The target is a methyltransferase domain protein from Thomasclavelia.

Target sequence: MLFIEYTYNQFCPNAKILDIGCGDGTIWLNNQNKISNNISITLADISLKMLEECQNNTQHLPQIKTIEEADCYYLPYLDKSFDVVIANHVFMYFDDLPKALQEINRILKDDGIL

Starting binder sequence: SSEFIDEAVSQLEGYEDLERFVSESGRAFIISLRDRETGDRVAVVFREEDDGDPVPILVMNAPDEEIAREILEYFDSAQ

Predicted starting complex, target first:
């Protein structure tokens, strides 16, 4: 909850956020009044059943740009596409933590390296 | 700095500050929190930008110390 507002207050108003393992989207639904109008959110999960519920819960939120199936080891996103990655409840299920971190780092903006 | 970390934690009302982990270079750190309402444990990974301000880059389930150090070593070496 509060981390979403904290992230927004610390970034440019056009932050791009990826939630890998978004589940049914409850965190976004429960915080809908705190989501900046200017951020862009991609919701991803491996479970199509959860994504169906996620669509139902979040389709009214204009900040939710994409809801799609994605595998944390092979993310279908370009390098340096996102400002922040959310991986709630997914991290404990990584069989290969270095590989997951490599993909997460790949898609994150390069903030200190020019 | 520890002052920035303290200020960031103070803005996370509704969360209990559990643990803090800092990378060898000091440029990456993890703050582990507990949601006071649900008891869920969550962590935020911060990385220092070129202008010196840390920014959150990853939100995850709160890791144990061994996993936290592995994450920090990775982000410290990837800069």
């Amino acid at each position: 909850m509060l981390f979403i507002e904290y992230t927004y207050n610390q970034f440019c108003p056009n932050a791009k956020i990826l939630d890998i393992g978004c589940g049914d989207g409850t965190i976004w639904l429960n915080n809908q009044n705190k989501i900046s109008n200017n951020i862009s959110i991609t919701l991803a999960d491996i479970s199509l059943k959860m994504l169906e519920e996620c669509q139902n819960n979040t389709q009214h939120l204009p900040q939710i740009k994409t809801i799609e199936e994605a595998d944390c080891y092979y993310l279908p996103y370009l390098d340096k596409s996102f400002d922040v990655v959310i991986a709630n409840h997914v991290f404990m299920y990584f069989d290969d933590l270095p590989k997951a971190l490599q993909e997460i780092n790949r898609i994150l903006k390069d903030d200190g390296i020019l | 700095s520890s002052e920035f970390i303290d200020e960031a934690v103070s803005q996370l009302e509704g969360y209990e500050d559990l643990e803090r982990f800092v990378s060898e270079s000091g440029r990456a750190f993890i703050i582990s929190l507990r949601d006071r309402e649900t008891g869920d444990r969550v962590a935020v990974v911060f990385r220092e930008e070129d202008d010196g301000d840390p920014v959150p880059i990853l939100v995850m389930n709160a890791p144990d110390e061994e996993i936290a150090r592995e994450i920090l070593e990775y982000f410290d070496s990837a800069q």

All structures and binding effects described here are computed estimates that only experiments could confirm.

## Round 1: P56→T

Binder P56, in the fourth strand, rests against Y6, T7 and F11 of a target helix. Replacing it with threonine reduces predicted binding. The variant has no reliable placement on the target, but proline's compact, nonpolar ring may suit this largely aromatic patch better than a side chain bearing a hydroxyl.

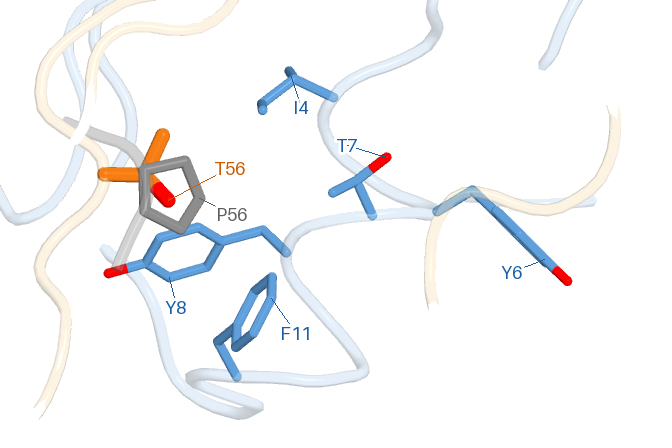
P56→T near target Y6, T7 and F11, with the old side chain gray, the new one orange and target residues blue. Dashes in these pictures mark polar contacts in a single prediction; the text counts only contacts that most of the models share.

## Round 2: R47→Y and N61→H

Binder R47, in the third strand, hydrogen-bonds to target N105 and the backbone of K109, while binder N61, in a loop, hydrogen-bonds to target H89 and lies against N88. With both substituted, the binder is less likely to bind, by the model. Its position becomes uncertain. Rigid rings may fail to reproduce the original hydrogen bonds, though either substitution could be responsible.

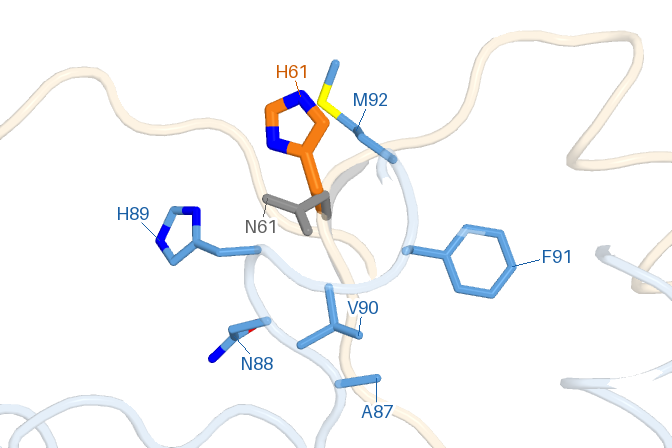
N61→H near target N88 and H89, with the variant laid onto the earlier design's pose.

## Round 3: N61→Q and F75→M

Here the substitution at N61, the partner of target H89, is paired with one at binder F75, which meets target L101 and N105 from the second helix. Predicted binding is essentially unchanged, and the parent sequence is kept. Q61 only grazes the target, M75 contacts target L114, and binder R47 trades its hydrogen bonds for contact with target I113. Gains and losses may roughly cancel.

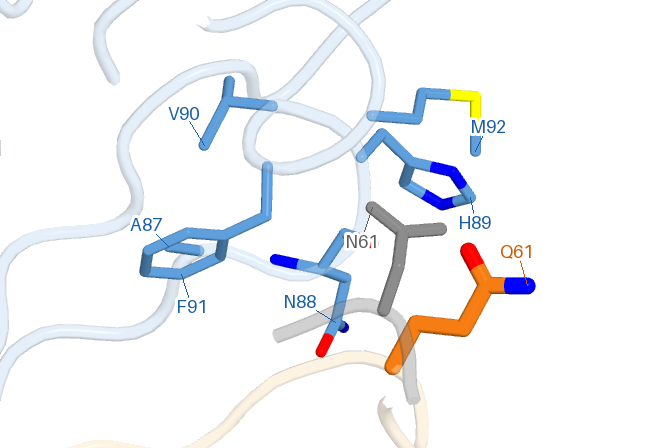
N61→Q beside target A87, N88, H89 and M92.

## Round 4: E13→G and L58→F

Binder E13, in a loop, brushes target L2, and binder L58, in the fourth strand, sits against target V85. Predicted affinity is lower for the double substitution, and no dependable complex emerges. Phenylalanine might crowd the strand's contact with the target, or glycine might loosen the loop.

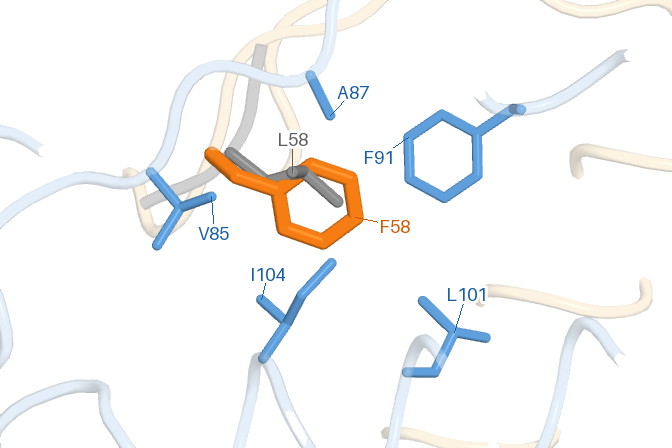
L58→F near target V85, A87 and F91.

## Round 5: I57→T and E70→D

Binder I57 forms a backbone hydrogen bond with target V85 and sets its side chain against L108. Binder E70, in the second helix, touches target L97. Together the substitutions are predicted to be damaging, leaving the binding geometry unresolved. Each removes nonpolar surface next to a target leucine, a plausible cost that cannot be assigned to either alone.

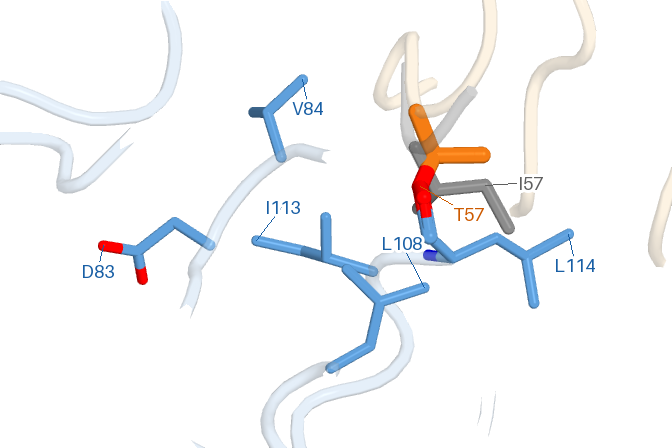
I57→T near target V84, L108 and L114.

## Round 6: Q11→R

In the binder's first helix, Q11 leans on target Y6. Arginine here improves predicted binding, and the variant becomes the parent sequence. R11 lies against target F11, while binder V42 and V59 gain contact with target I4 and binder L12 leaves Y6. Arginine's long chain and flat, charged tip often suit aromatic rings, which may explain the gain along with the rearranged packing.

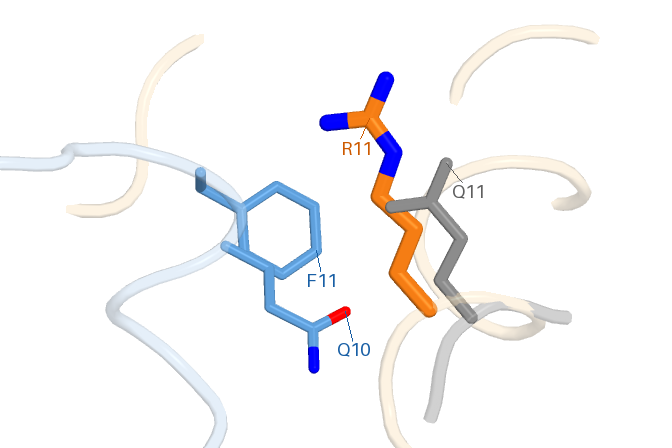
Q11→R near target Q10 and F11, with the old binder laid onto the new pose.

## Round 7: Y74→W

From the second helix, binder Y74 covers L101, Q102 and N105 on a target helix. The model makes the tryptophan variant less likely to bind. W74 keeps those neighbors and reaches target P98, but binder R47 switches its hydrogen bond from target N105 to the K109 backbone, and binder N61 loses one to the target N88 backbone. The larger ring may shift the binder enough to outweigh the added contact.

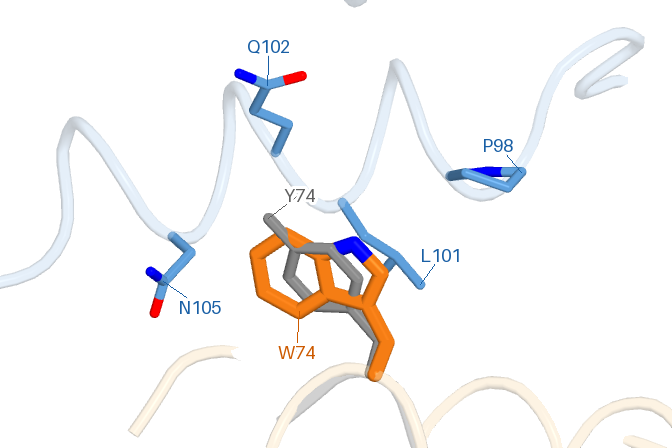
Y74→W against target P98, L101, Q102 and N105.

## Round 8: L58→S and A78→I

Binder L58 now touches both V85 and F91 of the target, and binder A78, in the second helix, has only a glancing contact with target N105. Predicted binding is sharply reduced by this pair. The model cannot place the variant with confidence. Serine probably leaves a hydrophobic site underfilled, although the bulkier isoleucine could also interfere.

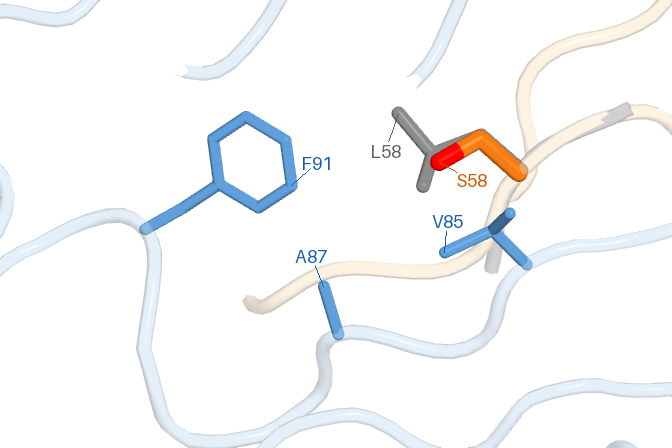
L58→S near target V85, A87 and F91, with the variant laid onto the earlier design's pose.

## Round 9: A28→Y

Binder A28, in the second strand, has no consistent contact with the target. Tyrosine is predicted to be advantageous and joins the parent sequence. Y28 makes no lasting contact either, so direct packing does not explain the result. The effect may be indirect: binder V44 gains target F3, and binder R47 moves from target N105 to D111 and the K109 backbone.

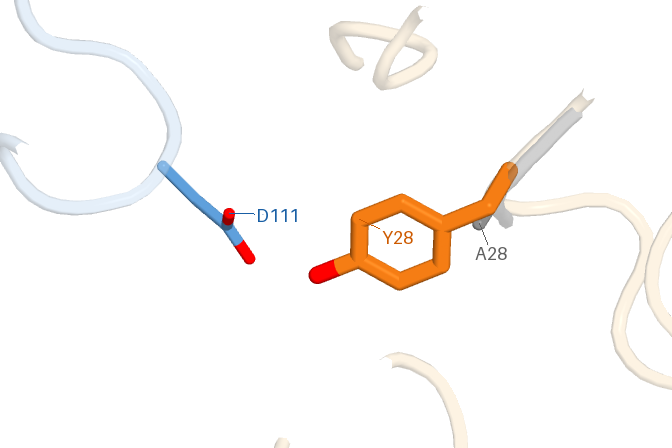
A28→Y shown with target D111.

## Round 10: D35→F

Also in the second strand, binder D35 skims M1 and L2 at the start of the target chain. With phenylalanine, predicted affinity is lower. F35 does settle against target L2, but binder E70 loses target L97. The contacts offer no clear explanation, and the added hydrophobic contact at this edge is not enough to help.

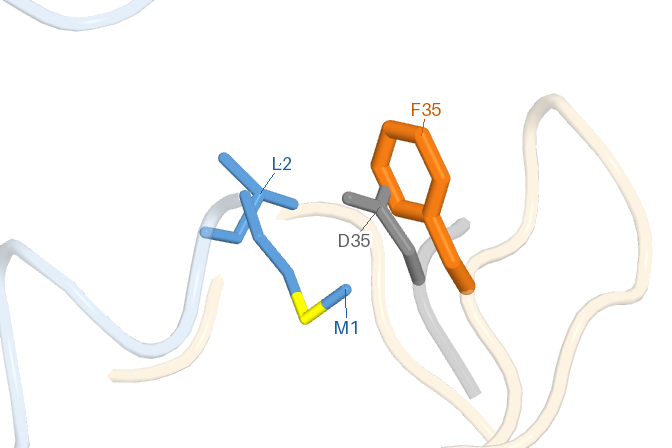
D35→F beside target M1 and L2.

## Round 11: L12→F and R47→S

Binder L12, in a loop, nestles against target F3 and Y6, while binder R47 hydrogen-bonds to the target K109 backbone and lies along D111. This variant is far less likely to bind, by the model, which finds no trustworthy arrangement for it. Serine is probably too short to replace arginine's interactions, and phenylalanine may add crowding.

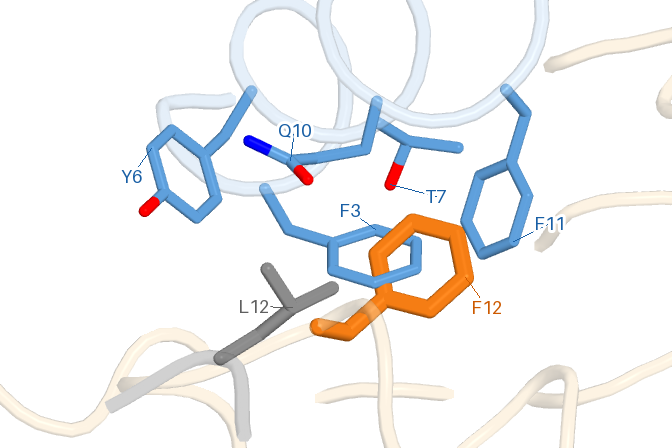
L12→F near target F3 and Y6, with the variant laid onto the earlier design's pose.

## Round 12: R47→A

This substitution changes only binder R47, the partner of target K109 and D111. It is predicted to be severely damaging, and the complex is again poorly defined. The result isolates the importance of the arginine, whose reach, hydrogen bonding and positive charge likely suit this acidic target loop. Losing it could also account for the outcomes of rounds 2 and 11.

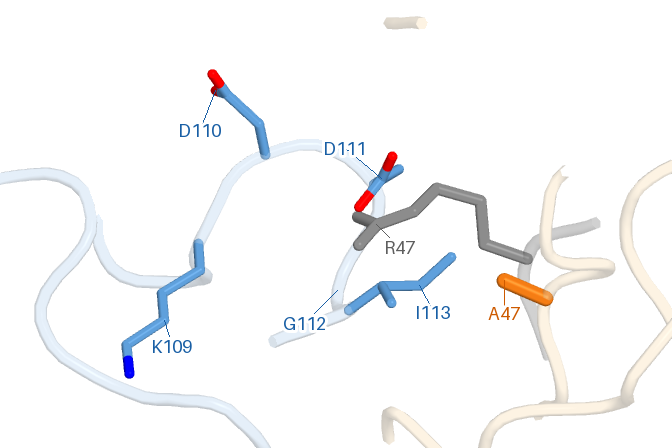
R47→A near target K109, D110 and D111.

## Round 13: R27→V and Y74→L

Binder R27, in a loop, forms a salt bridge with target D111, and binder Y74 spans target L101, Q102 and N105. Predicted affinity is much lower with both replaced. No convincing placement remains. Valine cannot form the salt bridge and leucine lacks the broad aromatic face, so either loss, or both, may matter.

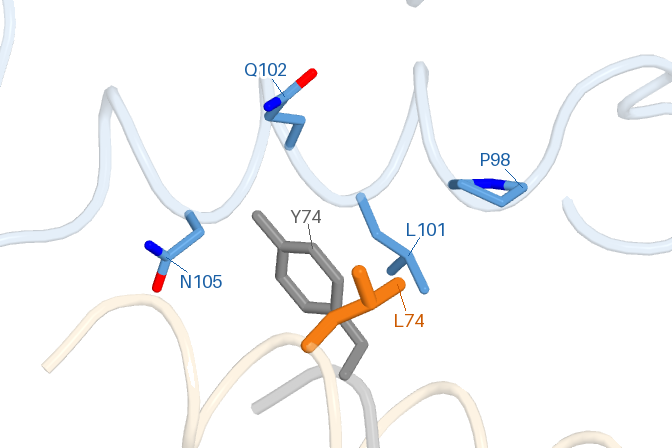
Y74→L near target L101, Q102 and N105.

## Round 14: E49→R and D50→R

These acidic residues share a binder loop, where E49 lightly touches target D111 and D50 makes no regular contact. Reversing both charges improves predicted binding, giving a new parent sequence. The arginines make only faint contacts, R49 with target D111 and R50 with target G112 through L114, while binder L58 gains target F91. A likely reason is electrostatic, since positive charge replaces negative near target D110 and D111.

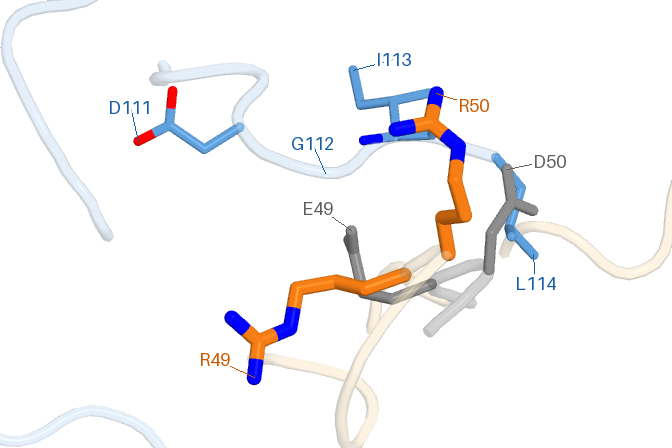
E49→R and D50→R near target D111, G112, I113 and L114.

## Round 15: Y74→F and Q79→N

Binder Y74 still lies across target L101, Q102 and N105, and the binder's last residue, Q79, just reaches target I113. The model rates this variant more likely to bind, and both substitutions are carried forward. F74 keeps the same neighbors, suggesting that the hydroxyl is dispensable, and N79 hydrogen-bonds to target N105. That bond may contribute, but the two effects cannot be separated.

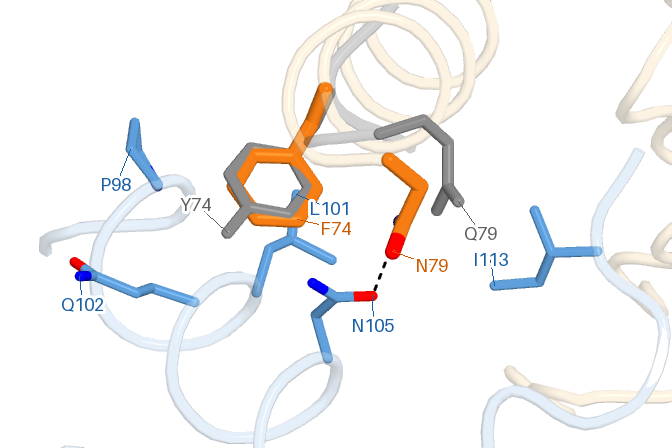
Y74→F and Q79→N near target L101, Q102, N105 and I113.

## Round 16: E48→R and M60→I

Binder E48, in a loop, sits at the fringe of target G112 and L114. Binder M60, in the fourth strand, contacts target F91 and makes a backbone hydrogen bond to N88. Predicted affinity is higher, and both substitutions are retained. R48 only brushes L114, I60 keeps F91, and binder V59 takes over backbone bonding to N88. Strand-favoring isoleucine may steady the pairing, while arginine may further complement the target's acidic loop.

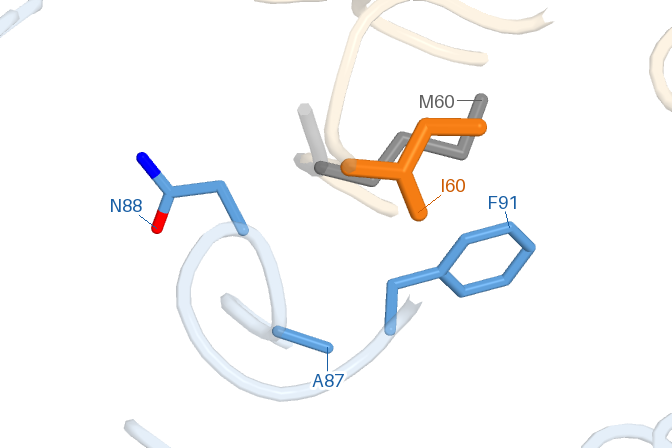
M60→I beside target A87, N88 and F91.

## What the predictions favor

The best design carries Q11→R, A28→Y, E48→R, E49→R, D50→R, M60→I, Y74→F and Q79→N. Its predicted binding is greatly improved over the start, and its interface is modelled with confidence.

Final binder sequence: SSEFIDEAVSRLEGYEDLERFVSESGRYFIISLRDRETGDRVAVVFRRRRDGDPVPILVINAPDEEIAREILEFFDSAN

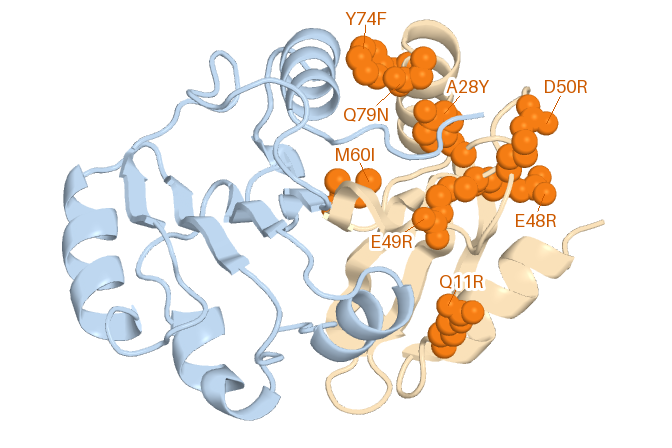
The whole final complex, with the target pale blue, the binder pale orange and side chains that differ from the start as orange spheres.

The predictions favor a binder strand that pairs with the target's backbone, through binder I57 and V59, along target V85 to N88. Hydrophobic side chains at binder positions 57 to 60 cover target V85, I86, F91, I104 and L108. Variants with polar residues at 57 or 58, or phenylalanine at 58, fare worse, though each carries a second substitution.

On one flank, target F11 is met by binder A8, R11, F46 and P56, with arginine preferred to glutamine at 11 and proline to threonine at 56. On the other, target L101, Q102 and N105 appear best served by a single aromatic ring at binder position 74, with N79 nearby to hydrogen-bond to N105. Tyrosine at binder position 28 also helps, without a clear structural reason.

Near target K109 to D111, the predictions favor keeping binder R47 and placing positive rather than negative charge at positions 48 to 50. Truncating R47 is the clearest thing to avoid, followed by adding bulk merely to gain contact, as with tryptophan at binder position 74 or phenylalanine at 35.